The target was a MarR family DNA-binding transcriptional regulator from Aurantimonadaceae.

Target sequence: MSSSAQQPNISAAASPQSRAFVPSLVNIMKSGRALITLRLAEIGLHSGQDHLLVALDPNGAPQLVSQLAEATGVRASTTSKMLDRLELKGLVTRRSDGPDRRHTMVSLTPEGIALRAEVETLWENVEAYIMRGCADGEEEDVRHAASRLDALMTERLRRLR

Starting minibinder sequence: MSDFARKLLEARHDIEYYFDSNGEEKTKEGMREFLREDFPEYTEEDIEELVEELDKIFKEEQQ

Here is the predicted structure of the unmutated complex.
Amino acid sequence: MSSSAQQPNISAAASPQSRAFVPSLVNIMKSGRALITLRLAEIGLHSGQDHLLVALDPNGAPQLVSQLAEATGVRASTTSKMLDRLELKGLVTRRSDGPDRRHTMVSLTPEGIALRAEVETLWENVEAYIMRGCADGEEEDVRHAASRLDALMTERLRRLR
Amino acid sequence: MSDFARKLLEARHDIEYYFDSNGEEKTKEGMREFLREDFPEYTEEDIEELVEELDKIFKEEQQ
């Protein structure tokens, strides 16, 4: 005897693919961008500049542009172009011994350090806003799942390259 | 994965990151110039195929 649970919800719809989380990943990406972009604009930043600033040392210690590029998953040339905008704003400084961009060092200025801290506060506030919907004890599970998904997906992308 | 698909993955990531962080629109000509300069190993044929496909993708995402 077929139940209503088997027809629409249990049979084919209950397959591993039908309970998959890929549609949720797509929505999370769009929703996360929406939640953050308006707040970034209030402090004068475009999407992606927050990630770049936070990837720099919070105390202004110099880093190689190539290391920053690796951390952000883009080419060093792309990273260097993005840094041009931040440097014009007085948020970073660069030091290079010549035309070889792989040896260019980047550091936050005092103004950059302050803005980086504002970005971290902004991110914390967005996270707190999202977590208002969590049941008791659920927040840690959500944070763990997000961290695990990030690591798993990053590894799969690395294998494609 | 095909050679084209691999190039699409690489190009898309850098283009999104760069153009979004600058607040710039992803026009076909802008993407061509970016790829010519920063992906010099790509042929002009590669670049045109990638730009046409990326333009479709980004337009569909904007609805």

All structures and binding outcomes here were computed predictions, and none was checked by experiment.

The first step made the substitution R6L in binder helix 1, where Arg6 only grazed target Leu160. Introducing R6L left the predicted affinity about unchanged. The leucine settled against Leu160, while a salt bridge to target Arg33 and a hydrogen bond to target Ser77 disappeared elsewhere, perhaps offsetting the added nonpolar contact. The starting design remained the template, the best design so far and the base for the next substitution.

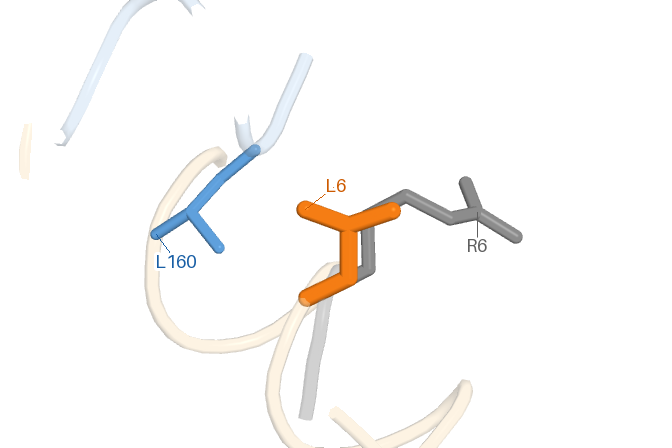
R6L beside target Leu160, with the old side chain in gray, the new one in orange and the target in blue. Here and below, any dashes link polar atoms that lie close in one sampled model; only those that persist from model to model count as bonds in the text.

E41R reversed the charge of binder Glu41, a loop residue that formed a salt bridge with target Arg75. The prediction called binding weakened relative to the template. Arg41 found no lasting partner, and the binder also lost contacts with target Ser77 and Leu157. Placing a positive charge near Arg75 probably turned attraction into repulsion, and Glu41 stayed.

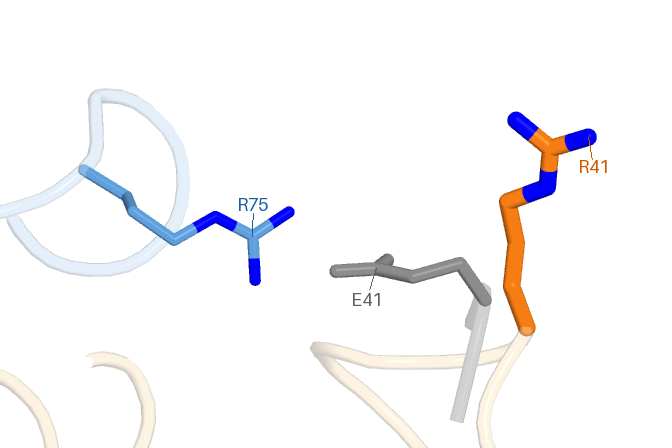
E41R shown with target Arg75.

In the same binder loop, F39A removed a ring that rested against target Arg75. Compared with the template, the predicted outcome was a loss. The variant could not be placed reliably on the target, so its contacts were unknown. Aromatic rings stack well on arginine's flat guanidinium group, and Phe39, which was retained, may have steadied the loop that way.

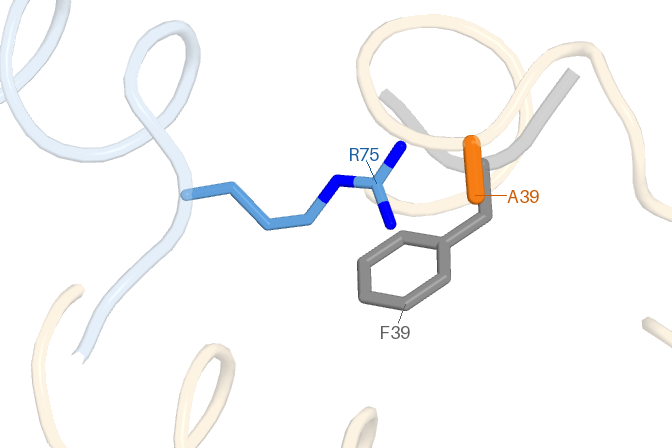
The F39A site next to target Arg75.

S21F changed a serine in binder helix 1 that touched target Gly48 and hydrogen-bonded through its backbone to target Ser47 and Gln49. What S21F produced was tighter predicted binding. Phe21 preserved those contacts and also packed against target Gln49, Leu52, Met82, Arg85 and Leu86, while binder Tyr18 reached target Thr78. The ring probably filled a largely hydrophobic pocket that serine had left open. This variant became the template.

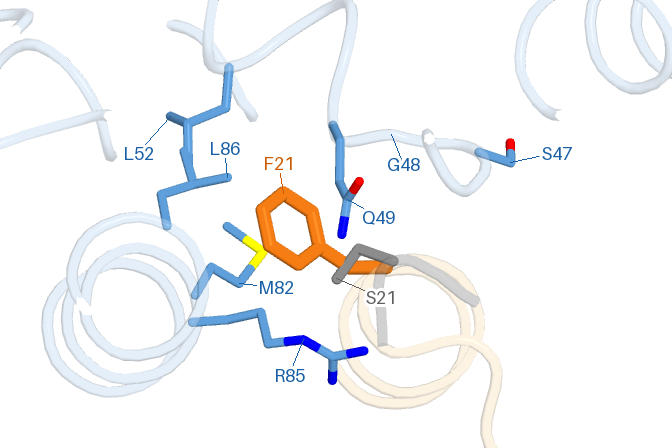
S21F among target Ser47, Gly48, Gln49, Leu52, Met82, Arg85 and Leu86.

F21M then exchanged the ring in that pocket for a flexible nonpolar chain. The F21M variant was predicted to bind far worse. Met21 still touched target Gln49, Leu52 and Met82, but lost Gly48, Arg85, Leu86 and the backbone bond to Ser47. A new salt bridge from binder Glu24 to target Arg85 did not compensate. Hydrophobicity alone seemed insufficient, and the template kept Phe21.

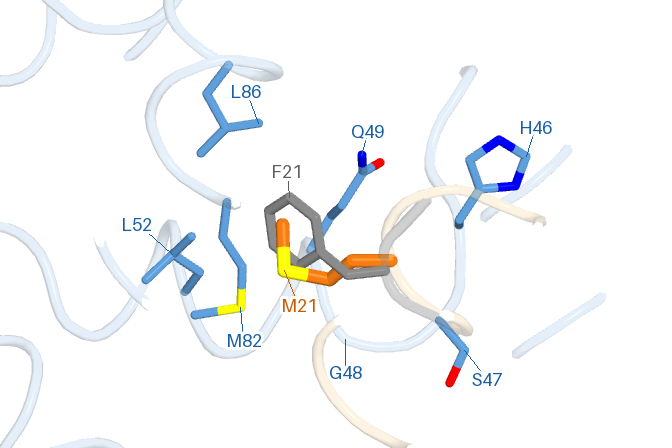
F21M with target Ser47, Gly48, Gln49, Leu52, Met82 and Leu86.

D20N neutralized binder Asp20, the helix 1 salt-bridge partner of target Arg33. With this modification, computed affinity held roughly steady. Asn20 gave up the bridge and merely brushed target His46 and Ser47. The ion pair may have been worth little, as is common where water competes for the charges. The template did not change.

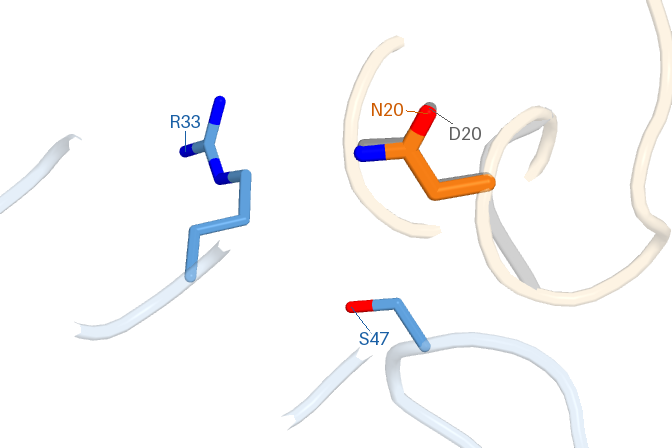
D20N near target Arg33 and Ser47.

In binder helix 2, D38A shortened an aspartate that lay against target Ser77 and Lys81, formed a salt bridge with that lysine, and hydrogen-bonded through its backbone to target Arg75. Introducing D38A increased the predicted affinity. Ala38 lost the bridge, but its backbone now bonded to both Arg75 and Ser77. Binder Tyr18 shifted from target Thr78 to Met82, binder Phe34 gained target Lys81, and binder His13 loosened at target Thr72 and Gly73. A small, helix-favoring residue may have let helix 2 seat better. D38A joined S21F in the template.

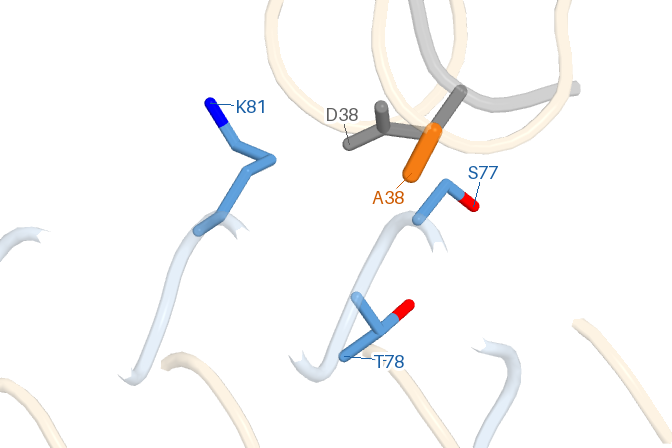
D38A facing target Ser77, Thr78 and Lys81.

F21T put a small, branched, polar residue where binder Phe21 spanned the target pocket from Ser47 to Leu86. Predicted binding weakened sharply relative to the template. Thr21 held on to target Gly48, Gln49 and Met82 but lost Ser47, Leu52, Arg85 and Leu86, and neighboring binder Asn22 lost its backbone bond to Arg85. Threonine probably left much of the pocket empty, and it was not adopted.

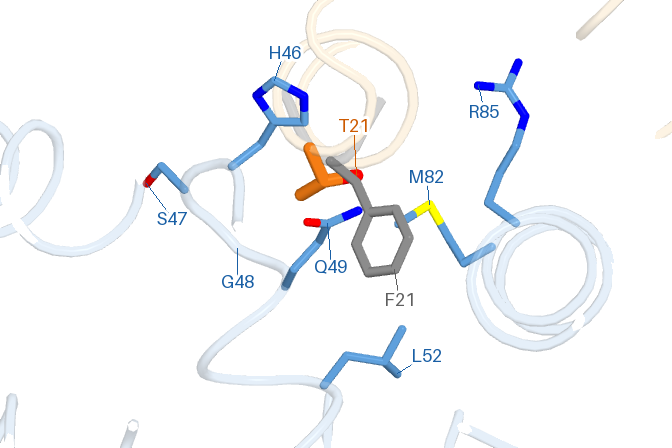
F21T surrounded by target Ser47, Gly48, Gln49, Leu52, Met82 and Arg85.

E10D trimmed one methylene from binder Glu10 in helix 1, which paired with target Arg75 and touched target Arg161. Against the template, the predicted outcome was a wash. Asp10 formed its salt bridge with Arg161 instead, suggesting that either arginine could serve an acid at this position. Glu10 remained.

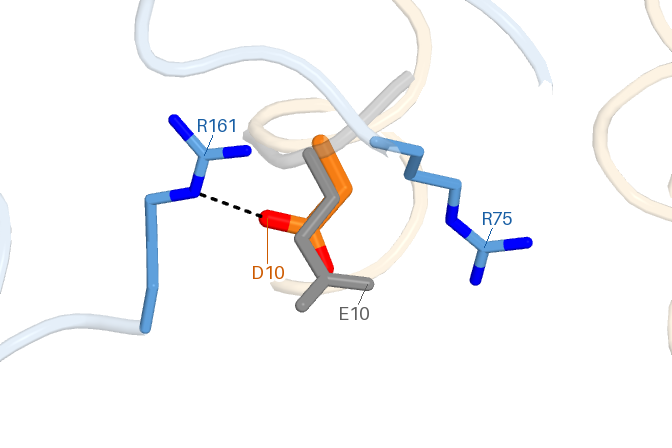
E10D with target Arg75 and Arg161.

A38Y/F39D altered two binder neighbors: Ala38, whose backbone bonded to target Arg75 and Ser77, and Phe39, which leaned on Arg75. The pair produced weaker predicted binding. Both new residues engaged Arg75, Tyr38 through hydrogen bonds and Asp39 through a salt bridge, but the Ser77 bond and binder Glu41's bridge to Arg75 were among the contacts lost. The newcomers may simply have displaced a better arrangement. Neither could be blamed separately, and neither was kept.

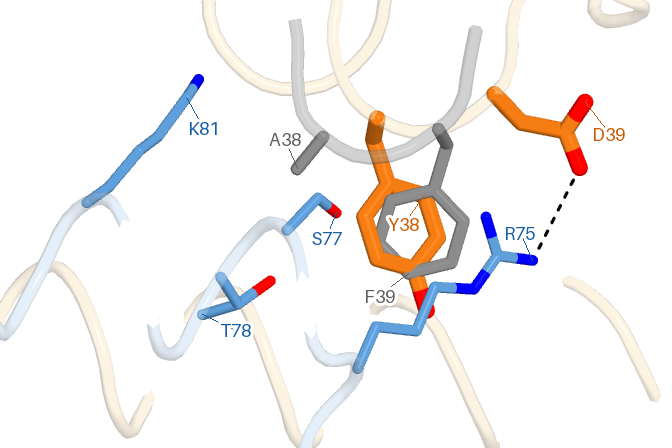
A38Y/F39D alongside target Arg75, Ser77, Thr78 and Lys81.

L9A cut back a leucine in binder helix 1 that contacted target Leu160. The L9A variant was modelled to bind about as well as the template. Ala9 made no persistent contact and binder Met1 also left Leu160, while binder Glu37 gained packing against target Lys81. The Leu160 patch appeared to matter little, consistent with R6L. The template retained Leu9.

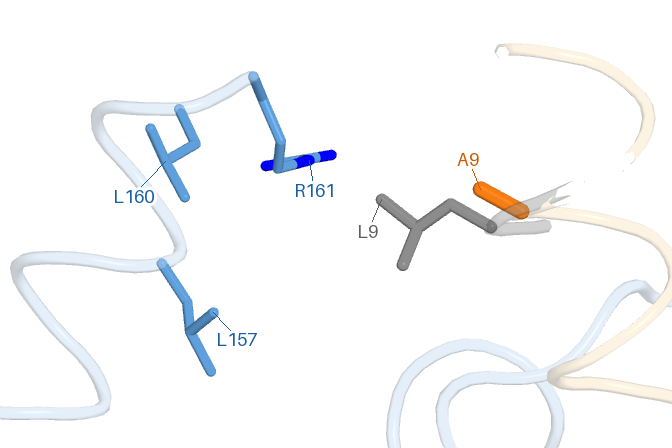
L9A opposite target Leu157, Leu160 and Arg161.

Y17T/F34N removed an aromatic ring from each of binder helices 1 and 2. Tyr17 had touched target Gly48, Val74 and Met82 and hydrogen-bonded to target His51, while Phe34 had covered target Thr78 and Lys81. With both substitutions, predicted affinity fell. Thr17 kept only Val74 and Met82, and Asn34 replaced its predecessor's packing with a hydrogen bond to Lys81. Reduced burial was a likely cause, though the share of each site was unresolved. Both rings stayed in the template.

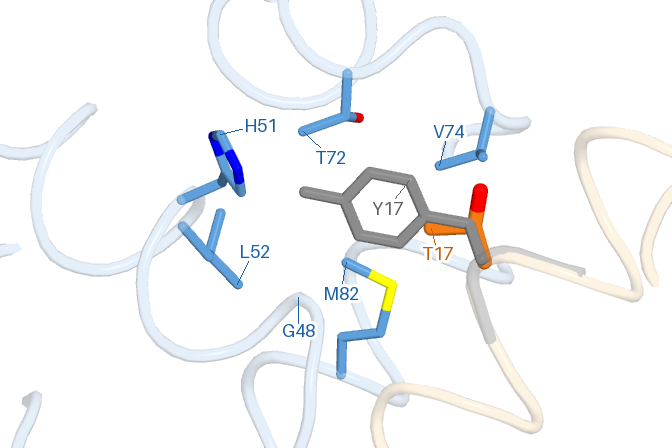
Y17T with target Gly48, His51, Leu52, Thr72, Val74 and Met82.

Y42D placed an acid in the binder loop, where Tyr42 had only glancing contact with target Arg75. Introducing Y42D greatly decreased the predicted affinity. Asp42 had no stable target partner, and binder Glu41, Ala38 and Asn22 lost polar links to target Arg75, Ser77 and Arg85, respectively. Tyrosine's own contact could not explain so large an effect, but it may have supported the loop from within the binder. Tyr42 was kept.

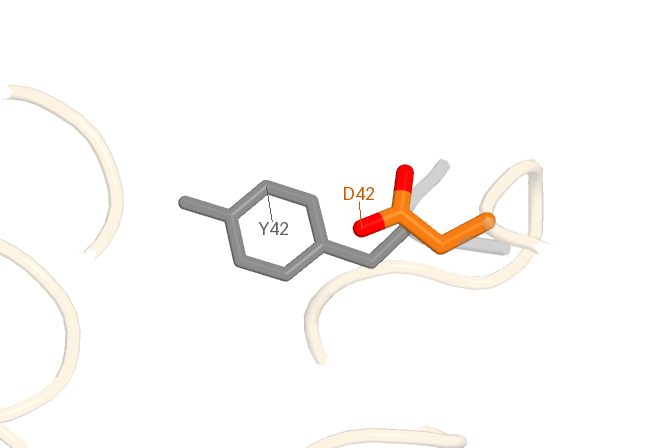
Y42D, with the old binder laid onto the new pose and no target residue close enough to draw.

F21V tried a compact hydrophobic residue in place of the binder ring that reached target Leu52, Met82, Arg85 and Leu86. The computed call was weakened binding relative to the template. Val21 contacted target Gly48, Gln49, Leu52 and Met82 but missed Arg85, Leu86 and the Ser47 backbone bond. Valine apparently lacked the necessary reach, and the template stood.

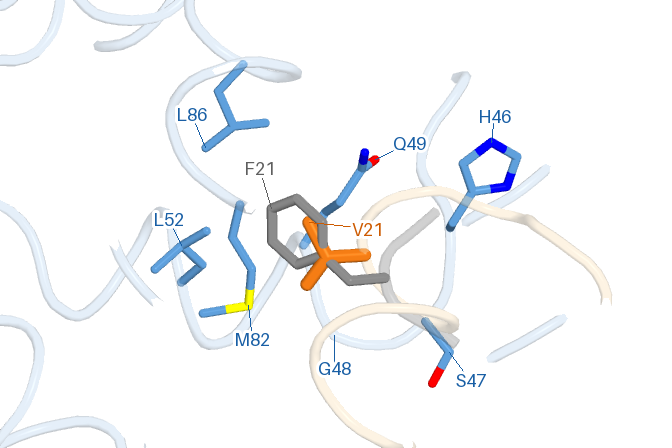
F21V amid target Ser47, Gly48, Gln49, Leu52, Met82 and Leu86.

I15T/F21S combined a change at binder Ile15, a helix 1 residue without regular target contact, with a return of the pocket-filling Phe21 to serine. The predicted outcome, set against the template, was a large loss. No dependable bound arrangement emerged from which to read contacts. Emptying the pocket probably hurt, and threonine might also have disturbed the binder's own packing. Both substitutions were dropped.

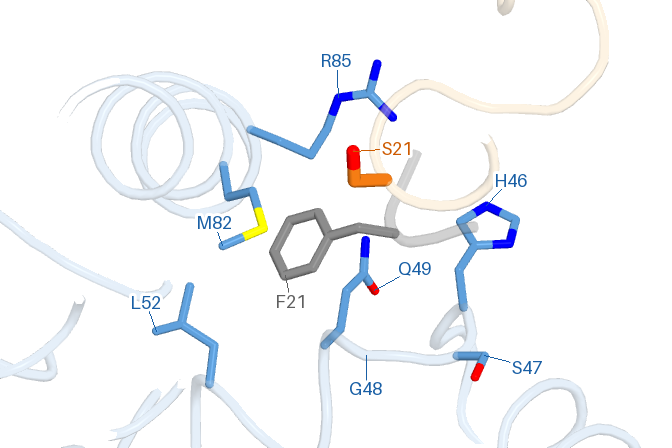
F21S, with the variant laid onto the earlier design's pose, near target Ser47, Gln49, Leu52, Met82 and Arg85.

H13I/N22E changed two sites in binder helix 1. His13 had touched target Val74 and hydrogen-bonded to the backbone of target Gly73, while the backbone of Asn22 had bonded to target Arg85. What the pair produced was tighter modelled binding. Ile13 packed against target Leu157 and Arg161, and Glu22 lay along Arg85 and formed a salt bridge with it. The new nonpolar contact, the charge pairing or both could have been responsible. The two entered the template together.

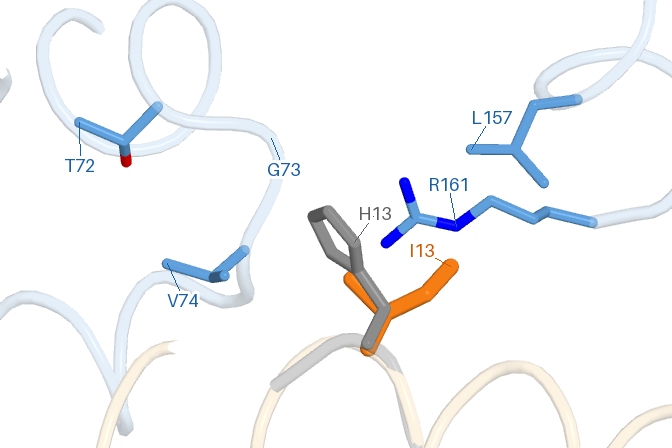
H13I with target Thr72, Gly73, Val74, Leu157 and Arg161.

Y18F removed the hydroxyl from binder Tyr18, a helix 1 residue nestled against target Thr78, Lys81 and Met82. For this variant, predicted binding was essentially no different. Phe18 kept Lys81 and Met82 and let go of Thr78, suggesting that the hydroxyl added little. The template continued with Tyr18.

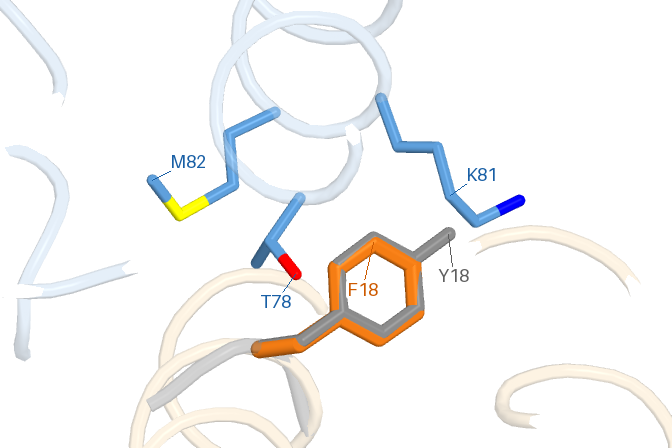
Y18F beside target Thr78, Lys81 and Met82.

D14N/D20Y removed two negative charges from binder helix 1. Asp14 had packed against target Val74 and Thr78 and hydrogen-bonded to Thr78 and the backbone of target Arg75, while Asp20 had paired with target Arg33. With the binder so modified, predicted affinity fell steeply. Asn14 preserved the hydrogen bonds but lost its Thr78 packing, and Tyr20 rested on Arg33 without a salt bridge. Binder Tyr17 and Phe21 also lost their holds on target Gly48 and Ser47, respectively. Since D20N had been tolerated, the missing charge at 14 or the added bulk at 20 seemed likelier causes than the broken bridge. Neither substitution was carried forward.

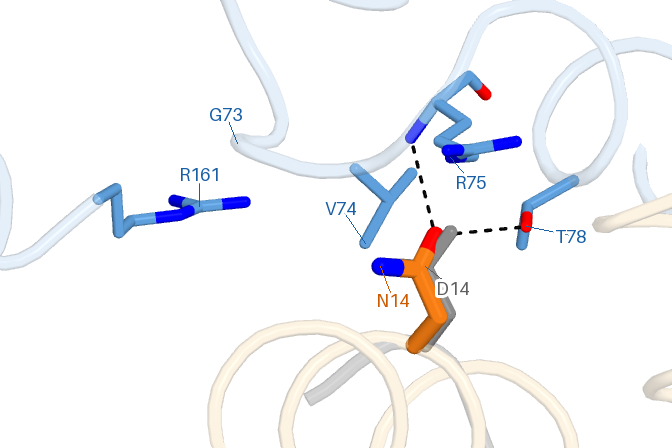
D14N among target Gly73, Val74, Arg75, Thr78 and Arg161.

F21S, this time alone, removed the binder ring from its seat against target Leu52, Met82, Arg85 and Leu86. Introducing F21S decreased the predicted affinity. Ser21 maintained the backbone bonds to target Ser47 and Gln49 but none of the packing, and binder Tyr18 lost target Met82. This suggested that phenylalanine's advantage lay in side-chain packing, and Phe21 stayed.

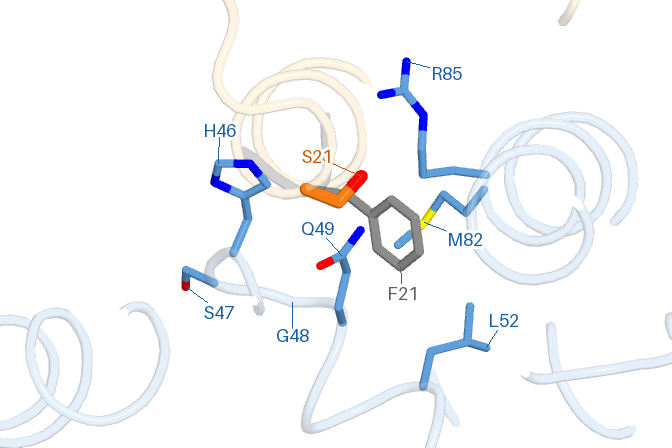
F21S with target Ser47, Gly48, Gln49, Leu52, Met82 and Arg85.

The best design overall carried H13I/S21F/N22E/D38A. It had a confidently modelled interface and was predicted to bind far better than the start.

Final sequence: MSDFARKLLEARIDIEYYFDFEGEEKTKEGMREFLREAFPEYTEEDIEELVEELDKIFKEEQQ

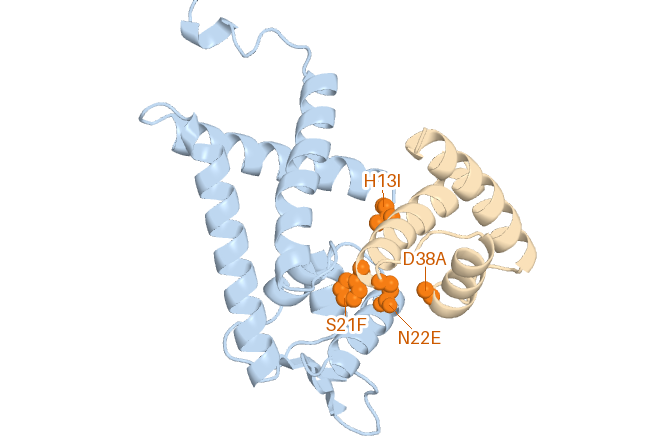
The whole final complex, with the target in pale blue, the binder in pale orange and the side chains that differ from the start as orange spheres.

The predictions most clearly favored phenylalanine at binder position 21, in the target pocket lined by Gly48, Gln49, Leu52, Met82, Arg85 and Leu86. Methionine, threonine, valine and serine all fell short, though not in order of size. Along the same helix, the favored binder had hydrophobic Ile13 near target Leu157 and acidic Glu22 at target Arg85, a benefit seen only as a pair. It also retained Asp14 for hydrogen bonding and the rings of Tyr17 and Phe34 for packing, although these were tested only in double substitutions.

Around target Arg75 and Ser77, the predictions favored a small residue at binder position 38, aromatic residues at 39 and 42, and an acid at 41. They disfavored stripping those loop rings, making 41 positive, or combining a neutral residue at 14 with a bulky one at 20. Binder positions 6, 9, 10, 18 and 20 tolerated the single substitutions tried. Salt bridges alone were a poor guide to predicted binding, which seemed to depend more on a filled pocket and a well-supported binder loop beside target Arg75.